# Fitting a nanobody to MraZ

This site on MraZ, a transcriptional regulator from Chloroflexota, poses a mixed chemical problem. A binder must cover nonpolar side chains, satisfy exposed backbone groups and accommodate helices bearing both positive and negative charges.

Target sequence: MLMVGNYVHNLDAKGRLTLPARFREPLASGVVITKGIGEYLDLYPIAAFEALSQRMREKVPWAERDLLRYFFAYAISDVPDRQGRILVPQMLREHAHLTLEGEVLIAGVQDHLEIWNPKLWTSRMDNITLAMLEEKIRQYSI

Starting nanobody: QVQLQESGGGLVQAGGSLRLSCAASGSGYIIVQMGWYRQAPGKQREFVAISILSSTDYAGSVKGRFTISRDNAKNTVYLQMNSLEPEDTAVYYCNVLFLGTYYWGQGTQVTVSA

Predicted structure:
């Protein structure tokens, strides 16, 4: 399933995040939330997380097992409620600087979602230059 | 706080089977990583099997004889142990990783007689 677009939602007072409506059916059978590489969260459909997990176990050498520990140590799984909401645990909210009743930005990145503090998203995007993008496009022939 | 309740250990003759179970409570979530370790007398605790959602992996010494499975609705992990050998005698520990913390069960004794 192709996940694209940006959405601004709020956490409620309990720390529940409403998933964008277009993604609720693909995510209805469950999600995994993990720390991102950076001050954001990753949110995967179950099948996408299991595929990633299998590739990492097959390809990551024993000497690099801290990568596996990072992805699994803070991962939680849940099923969104009838309103398409999931409870983001406090430890993960702290990692991504998300506040209760505050705005969060949900970004689609092809096979999963990223959950960002909107200010940190803006800061990250403001540091991307067209020169950097043109270099990467050429490097990867895309 | 995650709490673990193990069951299913006991004494069995070589070639026999046992099924261990471990119920996790208190997380409020489906626990992604659950597994089994064992410790024989005088030895270090060793990995037996792991379940990461539907994905599984095993120590080489038990592969083909042991099967890990889970019931996500109950946050319960199982270890089906077949073709047991005296070398499988150990205290078996349930292990859960949740939000950066490892939780361990109290252990259940499995004894395999010749």
């Amino acid at each position: 399933m192709l996940m694209v677009g940006n959405y601004v939602h709020n956490l409620d007072a309990k720390g529940r995040l409403t998933l964008p409506a277009r993604f609720r059916e693909p995510l209805a059978s469950g999600v995994v939330i993990t720390k991102g590489i950076g001050e954001y969260l990753d949110l995967y459909p179950i099948a996408a997380f299991e595929a990633l997990s299998q590739r990492m176990r097959e390809k990551v050498p024993w000497a690099e097992r801290d990568l596996l520990r990072y992805f699994f140590a803070y991962a939680i799984s849940d099923v969104p409620d009838r309103q398409g909401r999931i409870l983001v645990p406090q430890m993960l909210r702290e990692h991504a600087h998300l506040t209760l009743e505050g705005e969060v930005l949900i970004a689609g990145v092809q096979d999963h979602l990223e959950i960002w503090n909107p200010k940190l998203w803006t800061s990250r995007m403001d540091n991307i230059t067209l020169a950097m993008l043109e270099e990467k496009i050429r490097q990867y022939s895309i | 706080q995650v709490q673990l309740q193990e069951s299913g250990g006991g004494l069995v003759q070589a070639g026999g089977s046992l099924r261990l179970s471990c119920a996790a409570s208190g997380s409020g979530y489906i626990i992604v990583q659950m597994g089994w370790y064992r410790q024989a007398p005088g030895k270090q605790r060793e990995f037996v099997a792991i379940s990461i959602l539907s994905s599984t992996d095993y120590a080489g010494s038990v592969k083909g004889r042991f099967t890990i499975s889970r019931d996500n609705a109950k946050n319960t992990v199982y270890l089906q142990m077949n073709s047991l050998e005296p070398e499988d005698t150990a205290v078996y520990y349930c292990n859960v990783l949740f939000l950066g913390t490892y939780y361990w069960g109290q252990g259940t004794q499995v004894t395999v007689s010749a």

All structures and binding effects here are a prediction model's best guesses, not measurements. Residues are numbered sequentially along each chain, without an antibody numbering scheme. Each candidate modifies the running best, initially the starting nanobody.

## Candidate 1: Y29W + Y58V

How does Y29W + Y58V change binding?

Result: Predicted binding stays about the same, and neither substitution is kept.

In CDR1, tryptophan does what tyrosine does, lying against target I76, D78, L87 and P89 and hydrogen bonding to the L87 backbone. Binder position 58, in CDR2, makes no lasting contact either way.

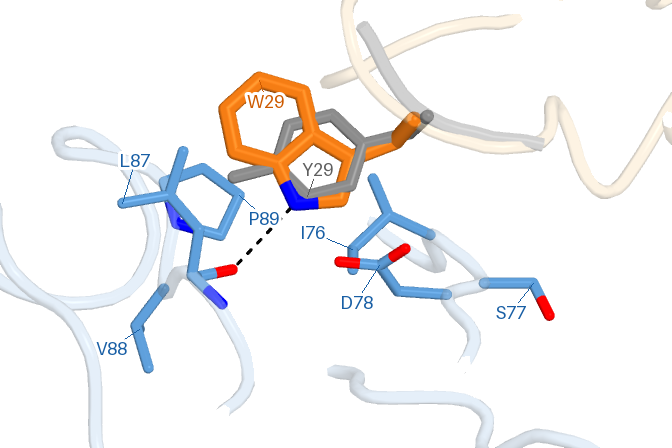
Y29W beside target I76, D78, L87 and P89, with the old side chain gray, the new one orange and target residues blue. These views use one predicted model apiece and draw its polar contacts as dashes; the text goes by what most predictions agree on, which may be fewer bonds.

## Candidate 2: G28R + Y29W + S55T

Does G28R + Y29W + S55T strengthen or weaken the complex?

Result: It strengthens the modelled complex, and all three substitutions carry forward.

Unlike glycine, binder R28 forms a salt bridge with target D78 and rests against L87. Binder W29 preserves its position's contacts, while T55 in CDR2 gives up serine's hydrogen bond to target R57. The arginine contacts plausibly help, but their contribution is not isolated.

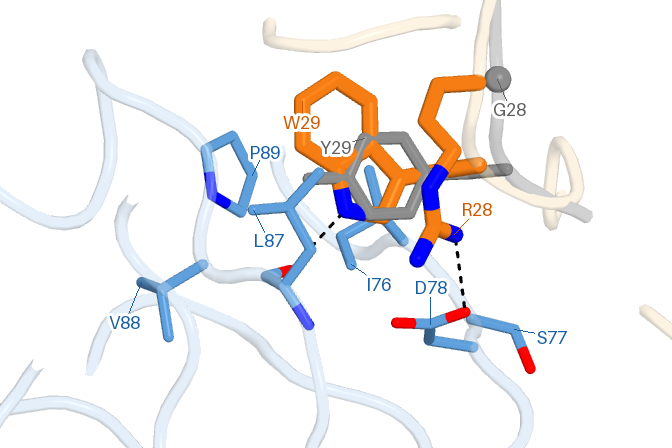
G28R and Y29W near target I76, D78, L87 and P89.

## Candidate 3: I30L + I52V + S54I

Would I30L + I52V + S54I outcompete the running best?

Result: No, it is predicted to lose by a wide margin.

Beforehand, binder I30 pairs backbones with target S77, binder I52 meets target F72, and binder S54 hydrogen bonds to target E50. The variant cannot be placed reliably, so contacts cannot identify the culprit.

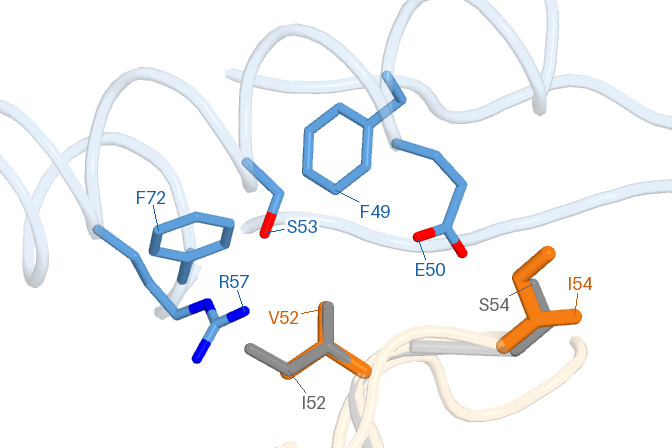
I52V and S54I near target F49, E50 and F72.

## Candidate 4: R28G + W29F + T55D

Is R28G + W29F + T55D expected to keep, gain or lose binding?

Result: A large loss is expected.

No dependable bound arrangement emerges. Glycine cannot form the salt bridge to target D78, phenylalanine's ring cannot donate a hydrogen bond to target L87, and aspartate brings negative charge near target E50. Any of these could contribute.

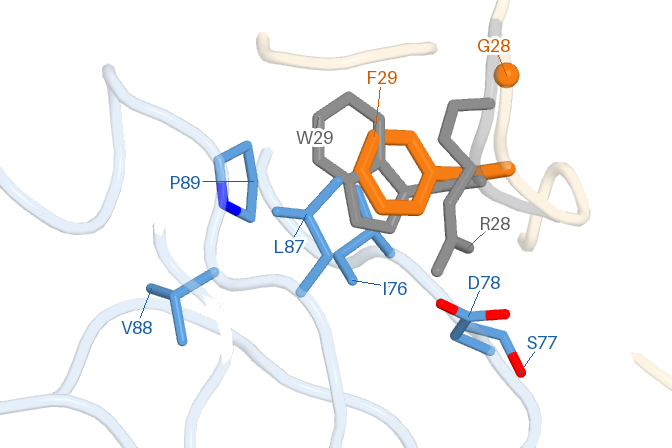
R28G and W29F beside target I76, D78 and L87.

## Candidate 5: I30F + S54V + G100Y

Does I30F + S54V + G100Y bind better or worse than the running best?

Result: Far worse, according to the prediction.

In the running best, binder I30 and G100 make backbone hydrogen bonds with target S77 and A73, respectively. Aromatic replacements might crowd these pairings, and valine lacks serine's hydroxyl for target E50. The variant's placement is too uncertain to check either idea.

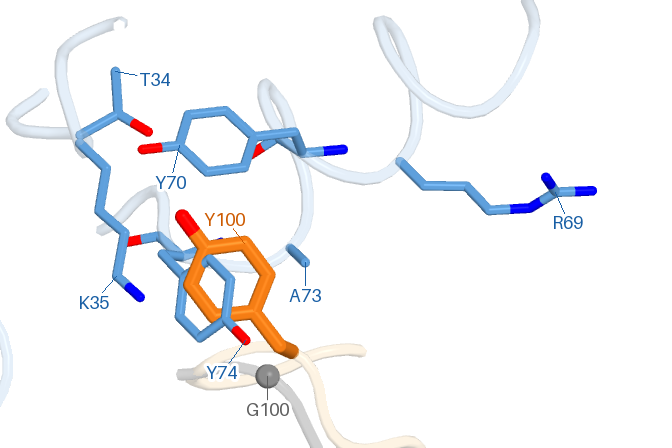
G100Y, overlaid on the earlier design's pose, near target R69, Y70, A73 and Y74.

## Candidate 6: Q33V + S54Y

How would binding shift with Q33V + S54Y?

Result: It is predicted to strengthen greatly, and both substitutions are kept.

Binder V33 settles against target F72, which glutamine only grazes. Binder Y54 retains the backbone hydrogen bond to target E50 and lies against both I46 and E50. Nearby, binder I52 gains target F49, and binder T55 gains hydrogen bonds to target E50. Better nonpolar coverage probably helps, though the credit belongs to the pair.

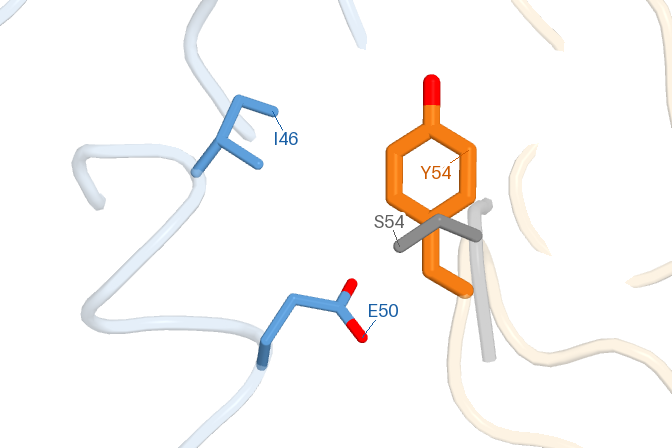
S54Y beside target I46 and E50.

## Candidate 7: Y58V

What does Y58V do to binding?

Result: It leaves computed binding essentially as is and is not kept.

Neither residue at this CDR2 position steadily contacts the target, which likely explains why the ring is dispensable.

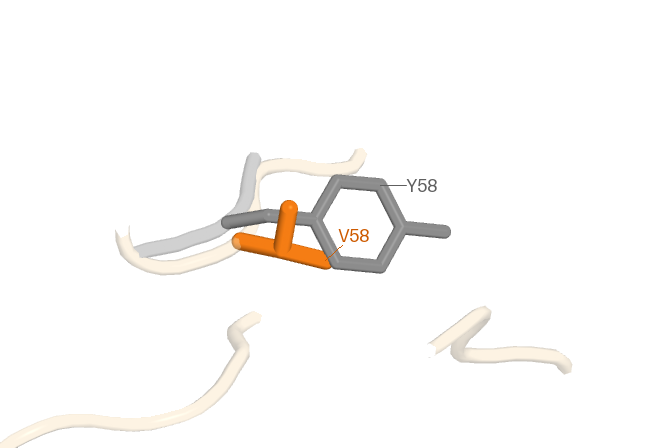
Y58V, with no target residue close enough to draw.

## Candidate 8: Y54M + L97R + F98Y

Does Y54M + L97R + F98Y make the complex stronger or weaker?

Result: Weaker, in the model.

Binder M54 keeps target E50 but loses I46. In CDR3, R97 still touches target A73 but puts positive charge near target R69, while binder Y98 preserves contact with target I76. Lost packing and charge repulsion are both plausible causes.

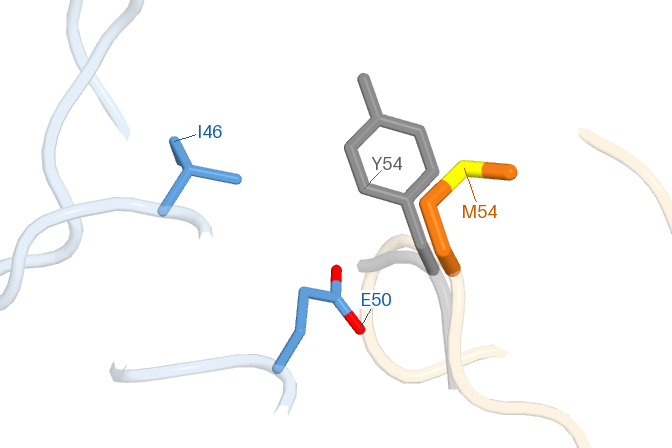
Y54M beside target I46 and E50.

## Candidate 9: T55I

Would T55I beat the running best for the target?

Result: No, the prediction has it losing.

Binder T55 hydrogen bonds to target E50 and S53. Isoleucine, which has no hydroxyl, merely leans on target E50 and R57. This polar stretch of helix seems to suit threonine better than a purely nonpolar neighbour.

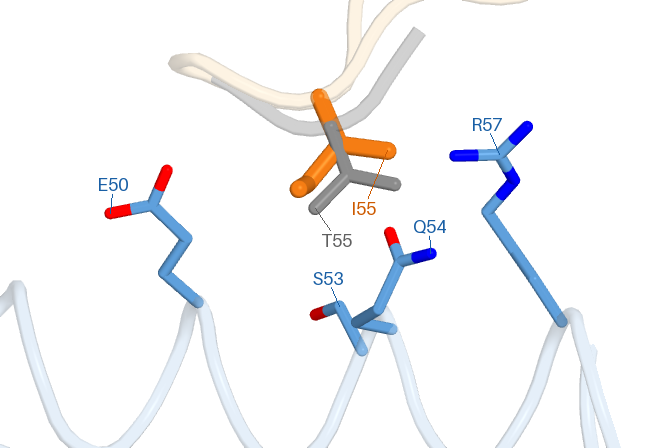
T55I among target E50, S53, Q54 and R57.

## Candidate 10: Y54K

Should we expect Y54K to keep, gain or lose binding?

Result: It is predicted to lose a great deal.

Lysine might seem a natural partner for target E50, but it touches that residue without forming a salt bridge and misses I46. Binder positions 54 and 55 lose their hydrogen bonds to target E50, and binder V33 leaves target F72. The tyrosine ring may help seat the surrounding residues.

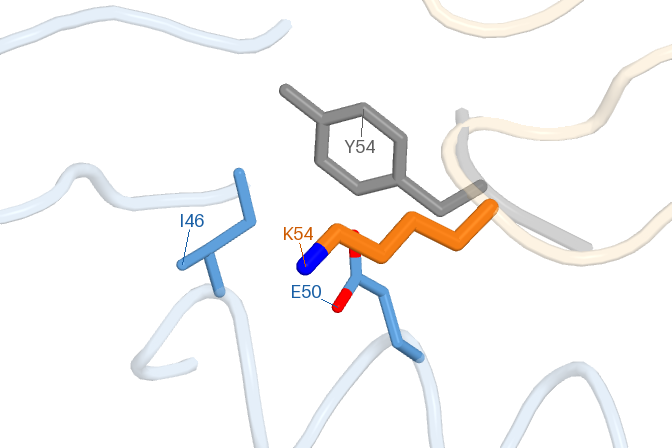
Y54K beside target I46 and E50.

## Candidate 11: D57N + L99N

Is D57N + L99N a better or worse binder than the running best?

Result: Worse; predicted binding drops sharply.

Beforehand, binder D57 lies against target R57, and binder L99 covers target I76, P89 and M91. The substitutions remove a negative charge beside arginine and offer a polar amide to a nonpolar patch. Either could hurt, and no trustworthy pose is available to separate them.

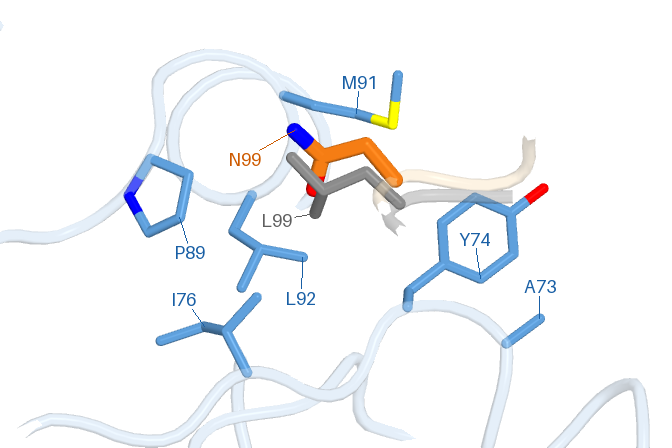
L99N, overlaid on the earlier design's pose, near target A73, I76, P89 and M91.

## Candidate 12: W29I

How would binding respond to W29I?

Result: It is expected to weaken greatly.

Isoleucine still reaches target I76, L87 and P89, but loses D78 and the hydrogen bond to the L87 backbone. Binder R28 also loses its salt bridge and packing. A large ring with a hydrogen bond donor, which tyrosine and tryptophan both supply, appears to organize this part of CDR1.

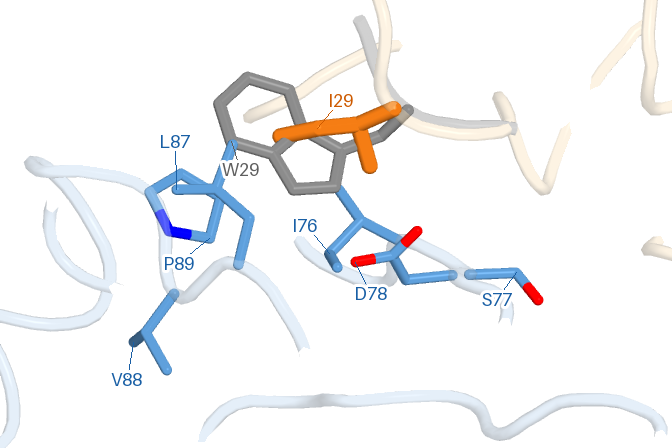
W29I beside target I76, D78, L87 and P89.

## Candidate 13: V32M + T55G + G100W

How does V32M + T55G + G100W change binding?

Result: It severely erodes predicted binding.

Binder V32 sits among target F49, A75, I76 and S77, where methionine may be too long. Tryptophan may crowd the backbone pairing with target A73, and T55G removes the hydroxyl serving target E50 and S53. Without a reliable pose, these remain guesses.

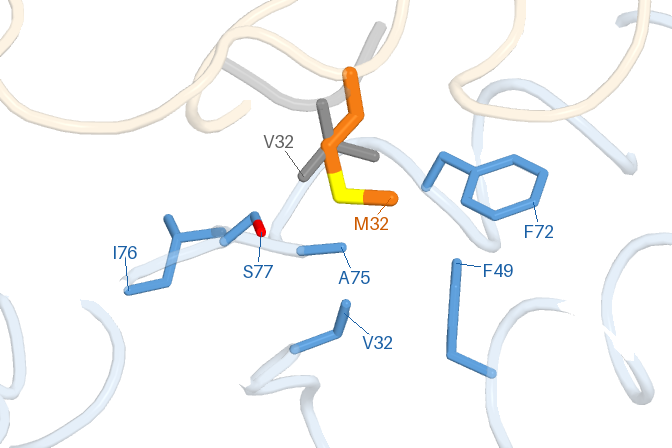
Binder V32M among target F49, A75, I76 and S77.

## Candidate 14: Y54P + L97F

Does Y54P + L97F strengthen or weaken the complex?

Result: It greatly weakens the modelled complex.

Proline has neither a backbone NH nor an aromatic ring. Contact with target I46 disappears, as do the hydrogen bonds from binder positions 54 and 55 to target E50. Binder F97 keeps target A73 and adds R69. Disruption of CDR2 looks the likelier cause, though it is not isolated.

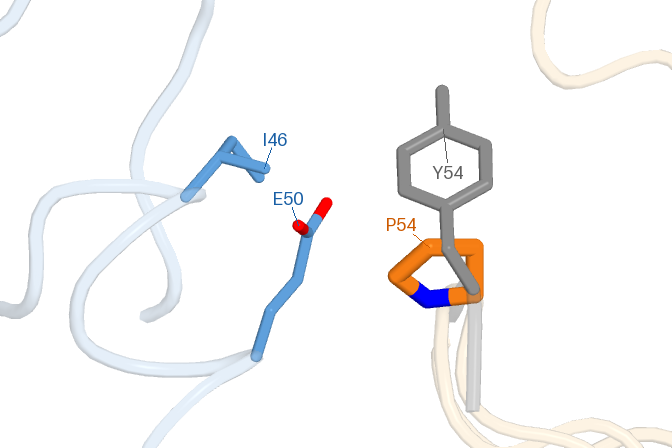
Y54P beside target I46 and E50.

## Candidate 15: L99P

Would L99P outcompete the running best?

Result: No, it is predicted to fall far behind.

Proline touches target Y74 and I76 but gives up leucine's reach to P89 and M91 and its backbone hydrogen bond with A73. Binder V33 also loses target F72. CDR3 probably relies on both the backbone and the side chain of this leucine.

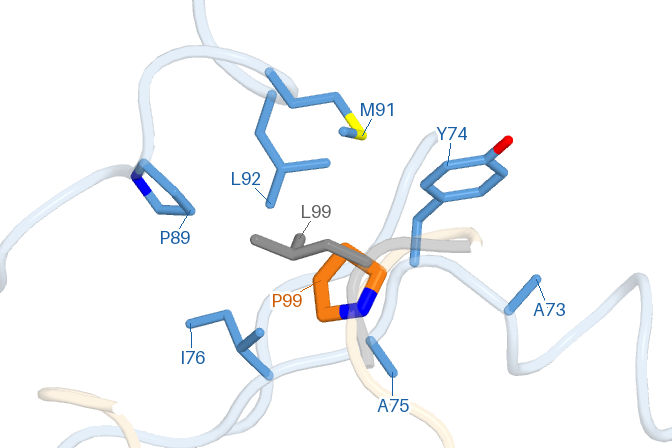
L99P near target A73, Y74, I76, P89 and M91.

## Candidate 16: Y54H

Is Y54H likely to keep, gain or lose binding?

Result: It is expected to lose binding.

Histidine preserves the packing and backbone hydrogen bond with target E50 but misses I46, and binder T55 loses its bonds to target E50. The smaller, more polar ring seems only a partial stand-in for tyrosine.

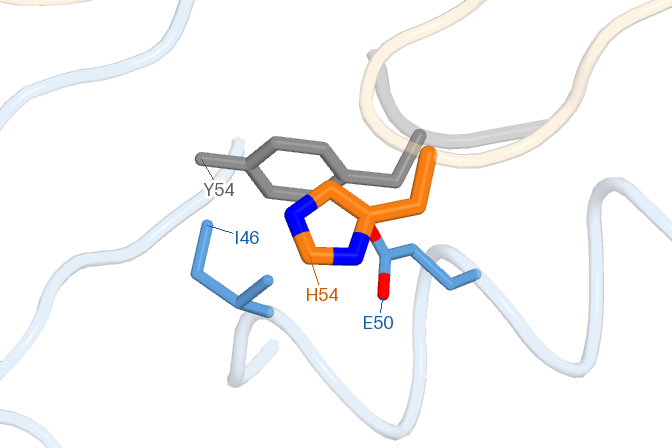
Y54H beside target I46 and E50.

## Candidate 17: Y102L

Does Y102L bind better or worse than the running best?

Result: Better; predicted binding improves, and the substitution is kept.

In CDR3, tyrosine only brushes target R69, and leucine only brushes R69 and Y70. The gains appear elsewhere: binder framework residue Y37 hydrogen bonds to target R69, binder I50 meets that same arginine, and binder I52 reaches target L68. The smaller side chain may let the nanobody settle closer to this helix.

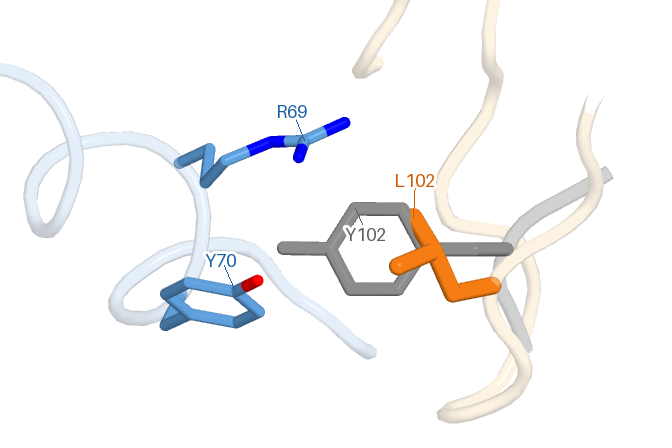
Y102L beside target R69 and Y70.

## Candidate 18: R28K + L97M

How would binding shift if the binder took on R28K + L97M?

Result: Little shift is predicted, and neither substitution is kept.

Binder K28 retains target L87 without the D78 salt bridge, while binder M97 matches leucine's contacts with target R69, Y70 and A73. Binder Y54 and T55 lose their hydrogen bonds to target E50, but binder F47 and I50 gain target D66 and L68, respectively. These changes may offset one another, suggesting that the lost polar links are not indispensable.

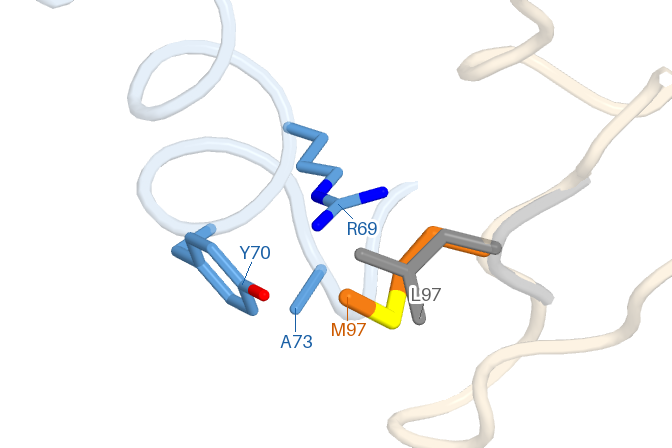
L97M beside target R69, Y70 and A73.

## The design with G28R + Y29W + Q33V + S54Y + S55T + Y102L

Candidate 17 is the overall best. It is predicted to bind far better than the starting nanobody, with a confidently modelled interface.

Final sequence: QVQLQESGGGLVQAGGSLRLSCAASGSRWIIVVMGWYRQAPGKQREFVAISILYTTDYAGSVKGRFTISRDNAKNTVYLQMNSLEPEDTAVYYCNVLFLGTLYWGQGTQVTVSA

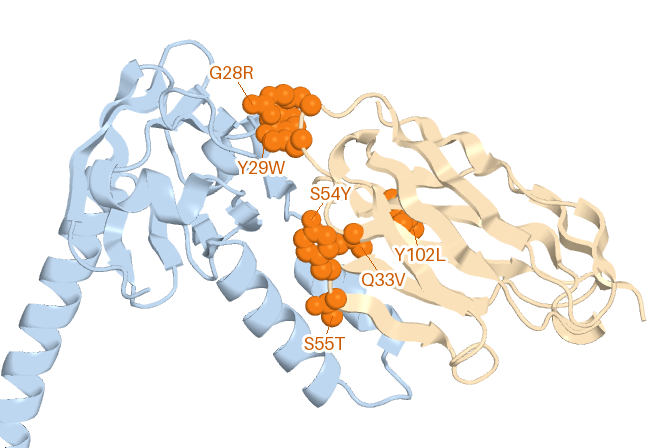
The whole final complex, with the target pale blue, the binder pale orange and side chains that differ from the start as orange spheres.

## What MraZ wants from a binder

In CDR1, the predictions favor an aromatic hydrogen bond donor at 29, against target I76, L87 and P89. Binder I30 pairs backbones with target S77, and compact valines at 32 and 33 meet the surface around target F49 and F72. Binder R28 complements target D78, although its salt bridge appears replaceable.

In CDR2, they favor tyrosine at 54, the only residue tried there that is seen to reach target I46, and threonine over isoleucine at 55, beside target E50 and S53.

In CDR3, they favor an uncharged leucine or methionine at 97, leucine over tyrosine at 102, and leucine at 99 to cover target I76, P89 and M91. The backbones of binder L99 and G100 both engage target A73.

The predictions argue against isoleucine at binder position 29, lysine or histidine at 54, and proline at 99. More tentatively, because the substitutions come in combinations, they discourage bulk at 32 or 100, proline at 54, positive charge at 97 and a polar side chain at 99.